# Designing a minibinder for a glyoxalase-like domain-containing protein

The target is a glyoxalase-like domain-containing protein from Mycobacteriales.

Target sequence: MRSIPRATGDVGTSAYRRRMTDAATPSAPVSTMTIGAVNFAAADPATLAAFWISVLGGEVAGGDGHDFVYVSAAPGGVPLFCHQSNDISSGPGRIHLDLSTETGRREEQVERVQALGAVRKWDVLDEVPWVEWTTMADPEGNLFCVSCPRT

Starting binder: GKSLRELMDLLFDVLIKAVAGRLSYEDAAEAISELERELRELKKSSDEEEAEKIDKHLQVGRGSKKMMREKNGFTLEFIANQFAMFKAAN

All structures and effects on binding described here come from computer prediction, not from laboratory measurement.

## Round 1

Q: Might the N72S+I79G variant be expected to bind the target more poorly?

A: Yes, poorer binding is expected. In the starting binder, the loop residue Asn72 rests on the target's Trp122, and Ile79 in helix 4 lies against the target's Val128 and Trp133. The variant cannot be placed reliably. Glycine removes a hydrophobic side chain and tends to loosen helices, but either mutation could be responsible.

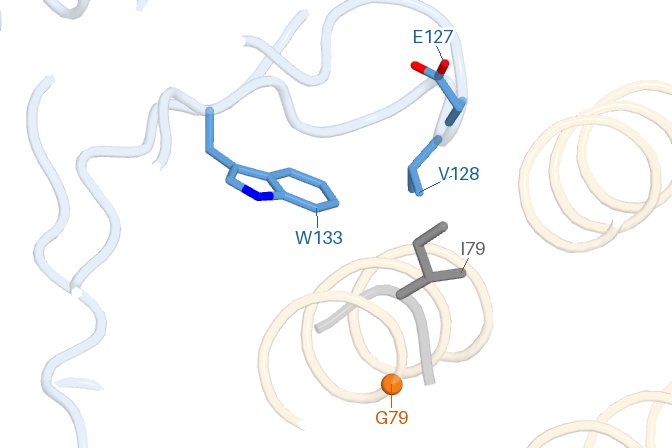
I79G near the target's Glu127, Val128 and Trp133, overlaid on the earlier pose, with the old side chain gray, the new one orange and target residues blue. Each close-up shows one of several predicted models, with close polar atoms joined by dashes; the text counts only contacts that most of the models share.

## Round 2

Q: Is the G63A variant predicted to bind less well than the best design so far?

A: Yes, less well. The binder's Gly63, in helix 3, only grazes the target's Glu127, and with alanine there the model finds no convincing pose. Alanine normally suits a helix, so a shortage of room may be the problem.

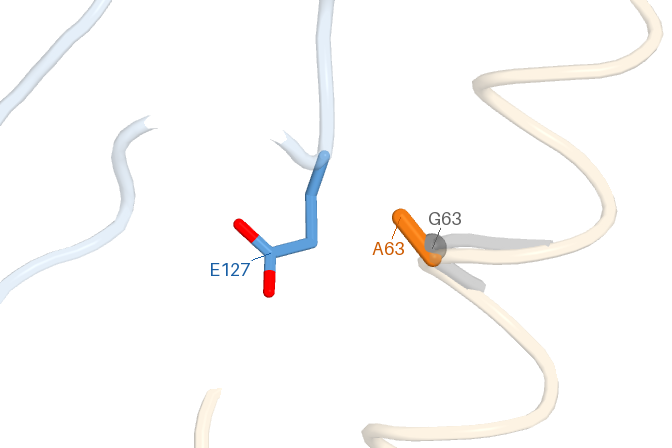
G63A beside the target's Glu127, overlaid on the earlier pose.

## Round 3

Q: Tighter or looser predicted binding after K66P+F74Y?

A: Looser. The binder's Lys66 forms a salt bridge with the target's Glu127, while Phe74 nestles among the target's His96, Trp122, Thr135, Leu143 and Cys145. The variant's placement is uncertain. Proline removes the charge and may disrupt helix 3, and tyrosine brings a hydroxyl into a largely nonpolar pocket; their effects cannot be separated.

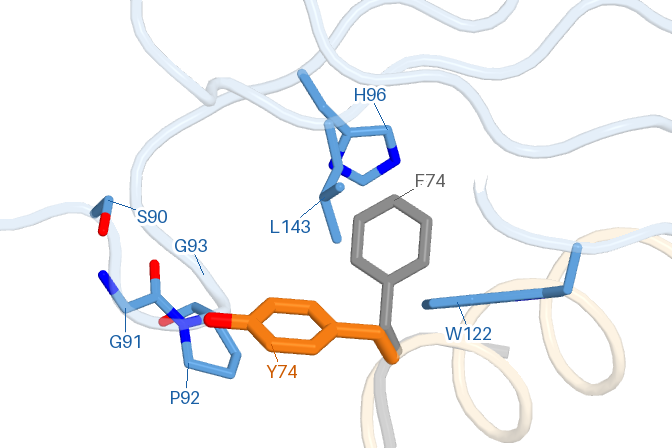
F74Y near the target's Pro92, His96, Trp122 and Leu143, overlaid on the earlier pose.

## Round 4

Q: Does F78K hurt or help binding in the model?

A: It helps greatly. Phe78, in the binder's helix 4, lies against the target's Asp98, Trp133 and Cys145. Lysine keeps those contacts and adds a salt bridge to Asp98 and a hydrogen bond to the target's Ser147. Its hydrocarbon stem can apparently stand in for the ring while its charged tip satisfies the acid. The binder's Arg22 also gains a hydrogen bond to the target's Gln84. F78K is carried forward.

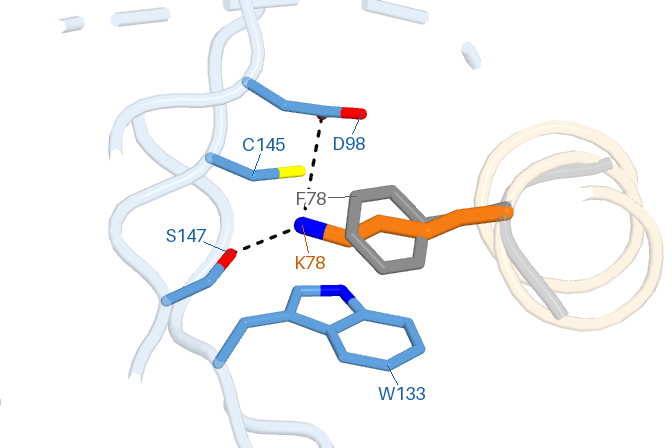
F78K with the target's Asp98, Trp133, Cys145 and Ser147, the old binder overlaid on the new pose.

## Round 5

Q: What consequence is A80F predicted to have for binding?

A: Binding becomes weaker. Ala80 in helix 4 has no consistent contact, whereas phenylalanine reaches the target's Phe68 and His83. The binder's Ile79 gains contact with the target's Glu127, but its Ala84 leaves the target's Tyr70 and the new Arg22 hydrogen bond disappears. The bulky ring may shift the helix.

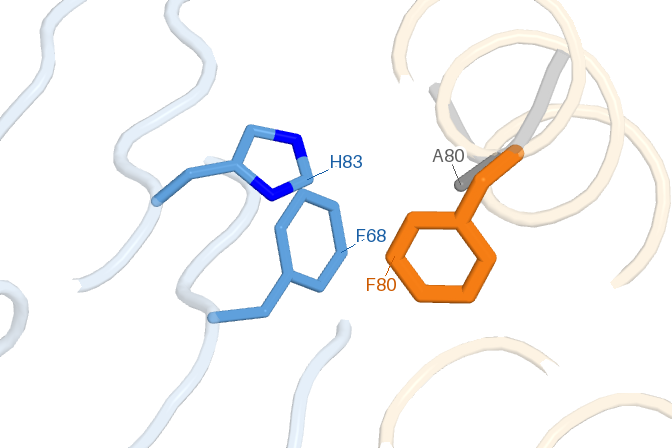
A80F with the target's Phe68 and His83.

## Round 6

Q: Would A88D be expected to bind any differently from the best design so far?

A: Yes, much more weakly. Ala88, near the end of the binder's helix 4, sits at the fringe of the target's Ala61 and Tyr70. Aspartate leaves the binder without a dependable pose. A plausible reason is that this uncharged patch cannot repay the cost of stripping water from a carboxylate.

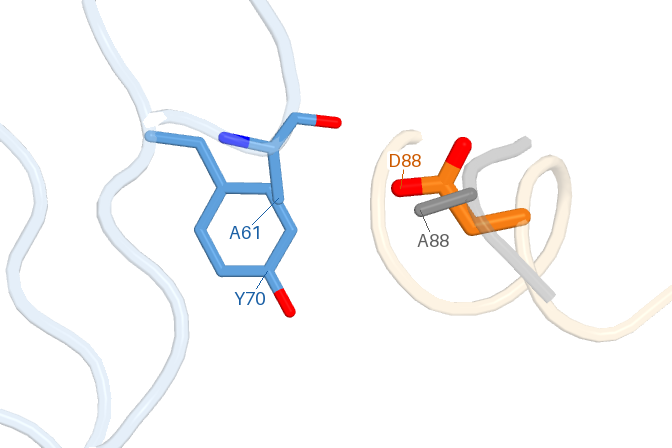
A88D near the target's Ala61 and Tyr70, overlaid on the earlier pose.

## Round 7

Q: Might E77M+A88L be expected to weaken binding?

A: No; it should bind far better. In helix 4, Glu77 touches the target's His83, while methionine reaches His96 as well. Leu88 settles on the target's Tyr70, which alanine only brushed. The binder's Lys78 now packs against and hydrogen-bonds to His96, giving up its Ser147 bond and its packing on Asp98 but keeping the salt bridge. Arg22 loses its bond to the target's Gln84.

Both new side chains lay nonpolar surface against rings, which probably helps, though the credit cannot be divided. Both mutations join F78K in the best design so far.

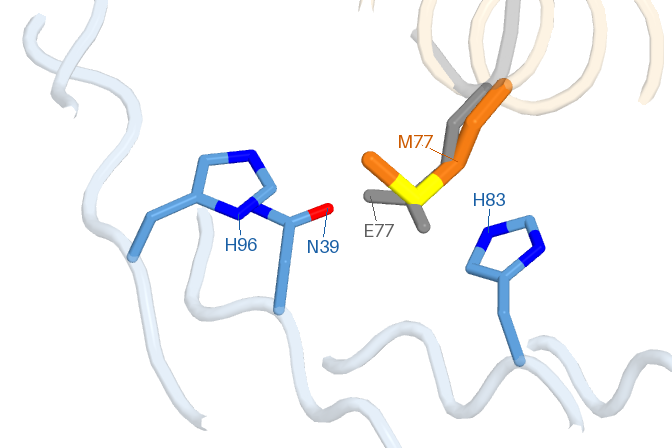
E77M with the target's Asn39, His83 and His96.

## Round 8

Q: Does the M77Q variant bind less well in the model than the best design so far?

A: Yes, far less well. Glutamine keeps methionine's contact with the target's His83 but loses His96. The binder's Lys78 also leaves His96, returning toward the target's Asp98 and Ser147, and Phe74 loses the target's Pro92. Since glutamine is about as long as methionine, nonpolar character seems to be what matters here.

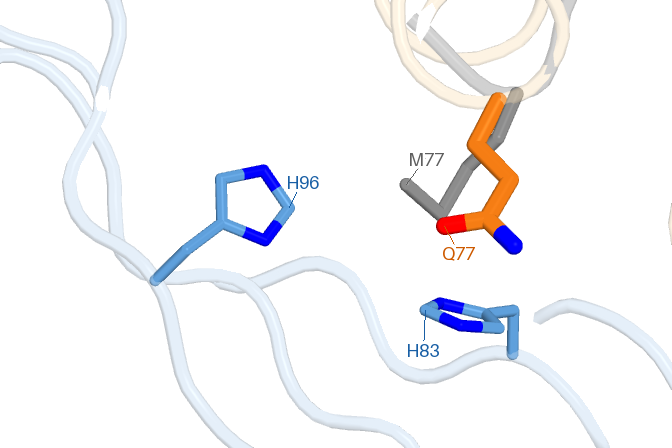
M77Q with the target's His83 and His96.

## Round 9

Q: Is binding computed to be tighter or looser after Q59Y?

A: Much looser. Gln59, in the binder's helix 3, hydrogen-bonds to the backbone of the target's Asp126 and leans on Pro129. Tyrosine keeps both interactions, adds hydrogen bonds to the target's Asp126 and Arg150, and packs along the loop from Asp126 to Pro129. These contacts do not explain the decline: a busier interface need not be a better one.

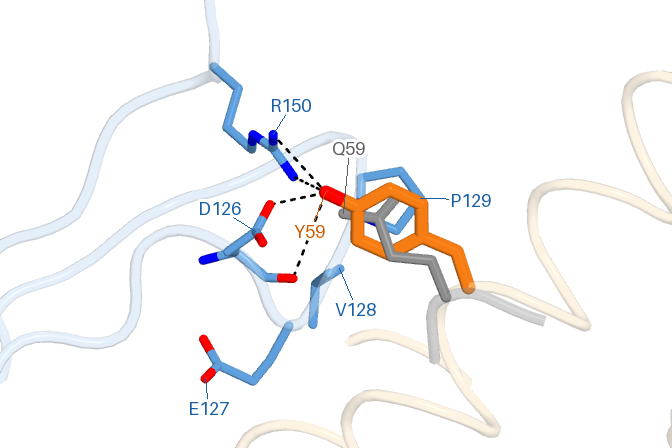
Q59Y with the target's Asp126, Glu127, Val128, Pro129 and Arg150.

## Round 10

Q: Is I79V predicted to hurt or help binding?

A: It hurts. Both isoleucine and valine at this helix 4 position touch the target's Val128, but the binder's Phe74 loses contact with the target's Pro92. Valine is a carbon smaller and may fill the space less snugly, a reading also consistent with the earlier glycine variant.

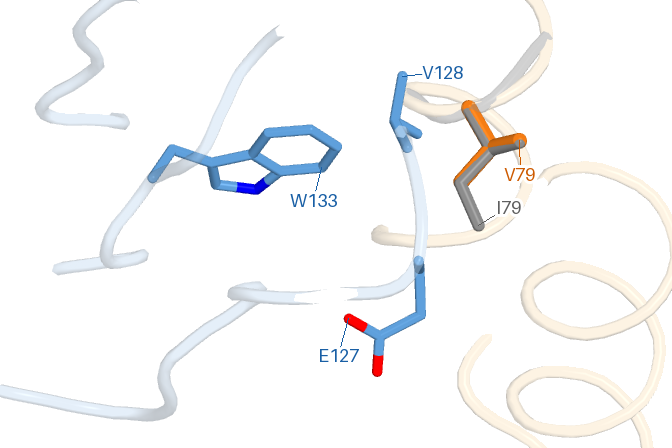
I79V with the target's Glu127, Val128 and Trp133.

## Round 11

Q: What does the model expect V60R to do to binding?

A: Binding becomes weaker. Val60 in helix 3 rests against the target's Trp130. Arginine abandons that ring and merely skims the target's Glu127 and Pro129, forming no salt bridge. Although the binder's Gln82 picks up the target's Val128, losing a compact hydrophobic contact probably costs more.

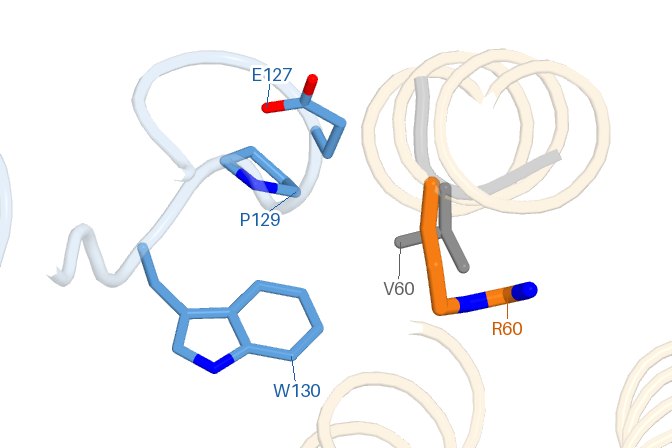
V60R with the target's Glu127, Pro129 and Trp130.

## Round 12

Q: Would T75D+A80F change predicted binding relative to the best design so far?

A: Yes, it would be much weaker. Thr75 in helix 4 hydrogen-bonds to the target's Trp122 and touches Val124. Aspartate keeps Val124 but bonds to the target's Trp133 and Thr135 instead. Phe80 finds no lasting partner, where alanine grazed the target's Phe68.

The binder's Phe74 loses the target's Pro92 and Trp122, and Val60 loses Trp130. A charge beside the Phe74 pocket may unsettle it, but A80F was unfavorable alone in round 5, so the blame is uncertain.

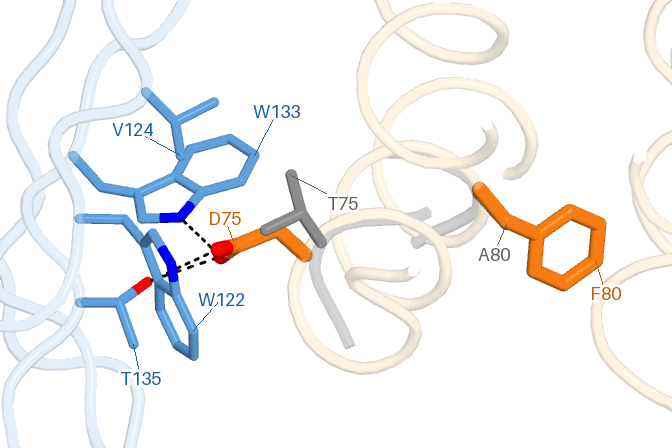
T75D+A80F, with the target's Trp122, Val124, Trp133 and Thr135 drawn.

## Round 13

Q: Might the F12Y+N72Q variant be expected to bind more poorly?

A: Yes, poorer binding is expected. Phe12, in the binder's helix 1, packs against the target's Gly63 and Phe68. Tyrosine keeps Phe68 and trades the Gly63 packing for a hydrogen bond to that residue's backbone. Gln72 touches the target's Trp122 just as asparagine does. Such modest changes reveal neither the cause nor which mutation matters.

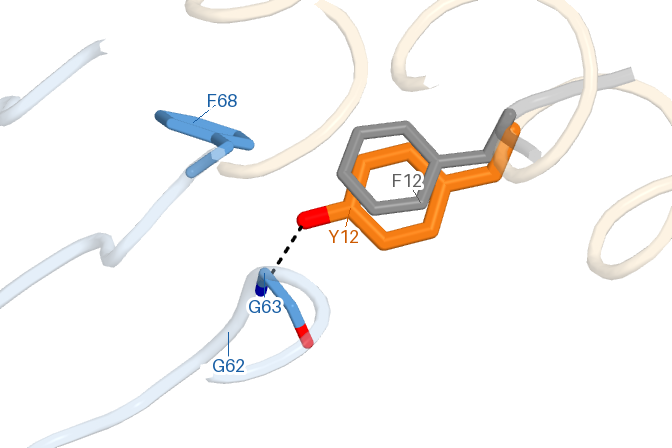
F12Y with the target's Gly62, Gly63 and Phe68.

## Round 14

Q: Is G63A+A80F modelled to bind less well than the best design so far?

A: Yes, less well. The binder's Ala63 presses on the target's Glu127, and Phe80 reaches the target's Phe68 and His83. The binder's Gln59 also gains Glu127, but Met67 loses it, while Val60 and Asn72 lose the target's Trp130 and Trp122, respectively. Each mutation was unfavorable alone on an earlier design, and their added bulk seems to displace existing contacts.

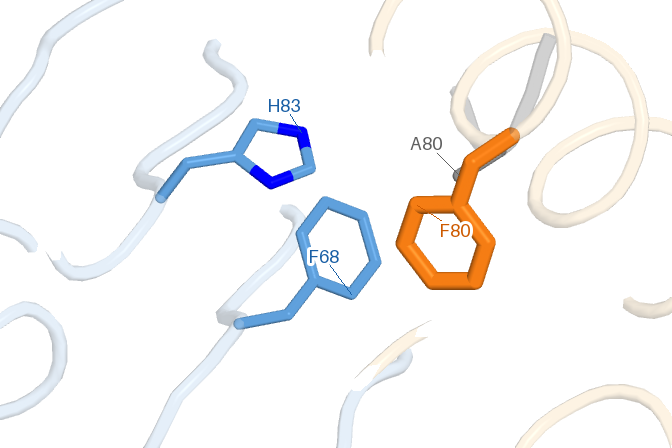
A80F with the target's Phe68 and His83.

## Round 15

Q: Tighter or looser binding after G63Q, according to the prediction?

A: Much looser. Glutamine packs against the target's Glu127, which glycine scarcely reaches. However, the binder's Met67 loses Glu127, Asn72 leaves the target's Trp122, and Gln82 loses its hydrogen bond to the target's Trp130. Together with the alanine results, this suggests that the absence of a side chain lets helix 3 sit close to the target's loop.

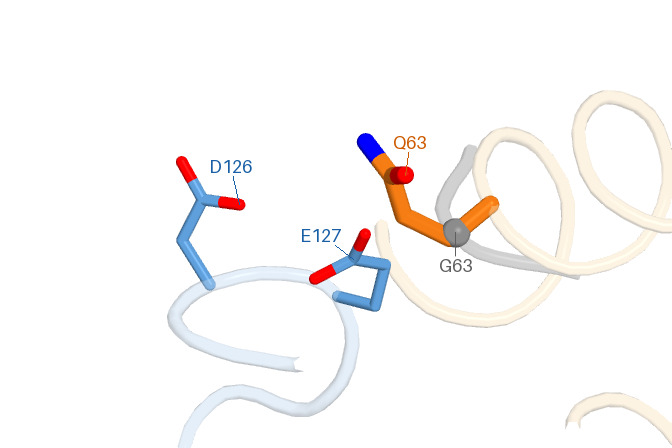
G63Q with the target's Asp126 and Glu127.

## Round 16

Q: Should K56Q be expected to hurt or help binding?

A: Neither. Lys56 in helix 3 lies against the target's Pro129 and Trp130, whereas glutamine touches only Pro129. Neither the charge nor this particular Trp130 contact appears essential. With no clear gain, the best design so far keeps lysine.

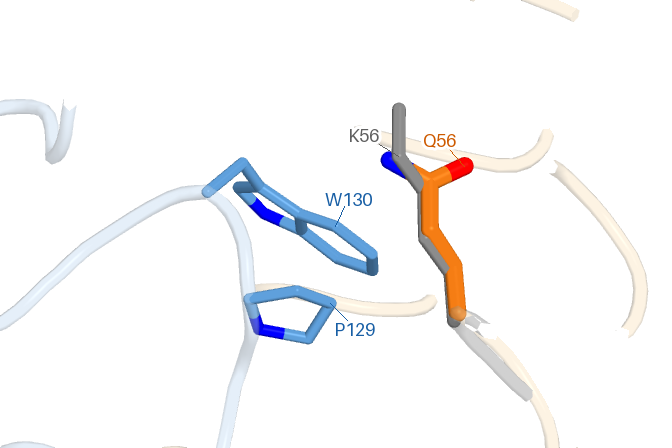
K56Q with the target's Pro129 and Trp130.

## Round 17

Q: What is the predicted consequence of I16S+G63A for binding?

A: Binding becomes weaker. Ile16 in helix 1 contacts the target's Asp64 and Phe68, and the smaller serine retains only Phe68. The binder's Ala63 again meets the target's Glu127, with Met67 losing that contact. The binder's Phe74 and Ala84 also lose the target's Pro92 and Tyr70, respectively. Since G63A was already unfavorable alone, serine's own effect is unclear.

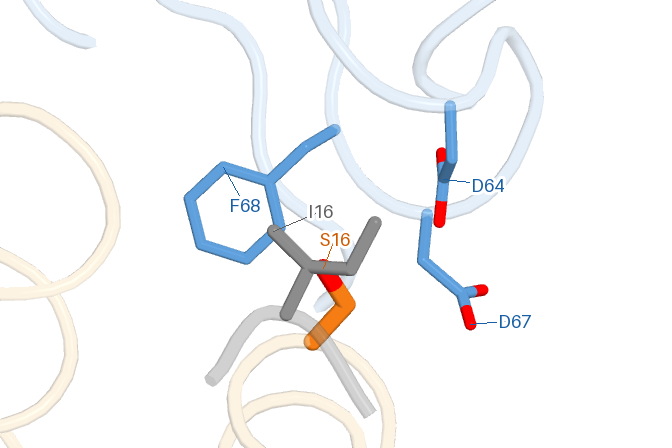
I16S with the target's Asp64, Asp67 and Phe68.

## Round 18

Q: Would T75D+M77Q leave the computed binding any different from that of the best design so far?

A: Yes, far weaker. The binder's Asp75 again swaps threonine's bond to the target's Trp122 for bonds to Trp133 and Thr135, and Gln77 again keeps His83 but loses His96. The binder's Asn72 and Phe74 both leave Trp122, and its Asp13 comes close to the target's like-charged Asp64. M77Q alone gives a large predicted drop, so T75D cannot be judged separately.

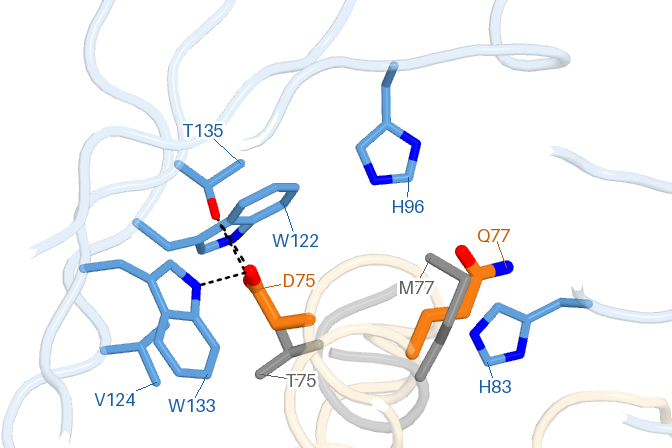
T75D+M77Q with the target's His83, His96, Trp122, Val124, Trp133 and Thr135.

## What this target wants from a binder

The best design overall is the one from round 7, carrying E77M+F78K+A88L. It has a confidently modelled interface and is predicted to bind far better than the starting binder.

Final binder: GKSLRELMDLLFDVLIKAVAGRLSYEDAAEAISELERELRELKKSSDEEEAEKIDKHLQVGRGSKKMMREKNGFTLMKIANQFAMFKLAN

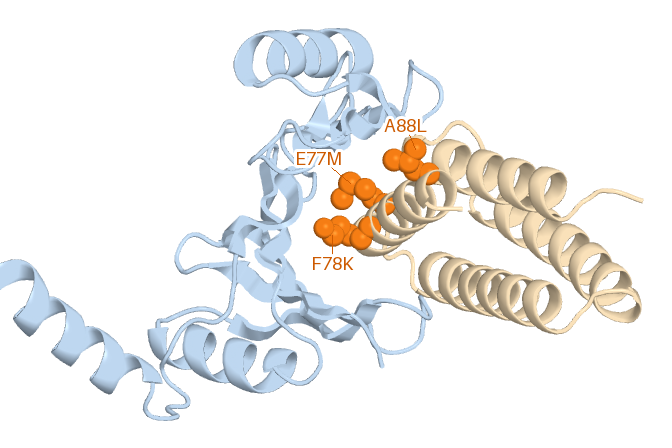
The whole final complex, with the target pale blue, the binder pale orange and side chains that differ from the start as orange spheres.

The predictions favor an interface built around the binder's helix 4. Its clearest preferences are lysine at 78, pairing with the target's Asp98 while lying along Trp133, and nonpolar methionine at 77, against the target's His83 and His96. Isoleucine is preferred to valine at 79, beside the target's Val128. Leucine at 88 covers the target's Tyr70, though it was only tried together with Met77. The binder's Phe74 fills the pocket by the target's Trp122 and Leu143, and Thr75 bonds to Trp122; both look worth keeping, but neither was changed alone.

In helix 3, the predictions favor glutamine at 59, compact hydrophobic valine at 60 and glycine at 63, facing the target's loop from Asp126 to Trp130. Position 56 tolerates lysine or glutamine. In helix 1, Phe12 and Ile16 provide hydrophobic contact with the target's Phe68, though their individual importance is unresolved.

The predictions argue against aspartate at binder position 88, a polar side chain at 77, arginine at 60 and added bulk at 59, 63 or 80. They favor side chains that match the local chemistry while leaving neighboring contacts largely in place, over ones that simply touch more of the target.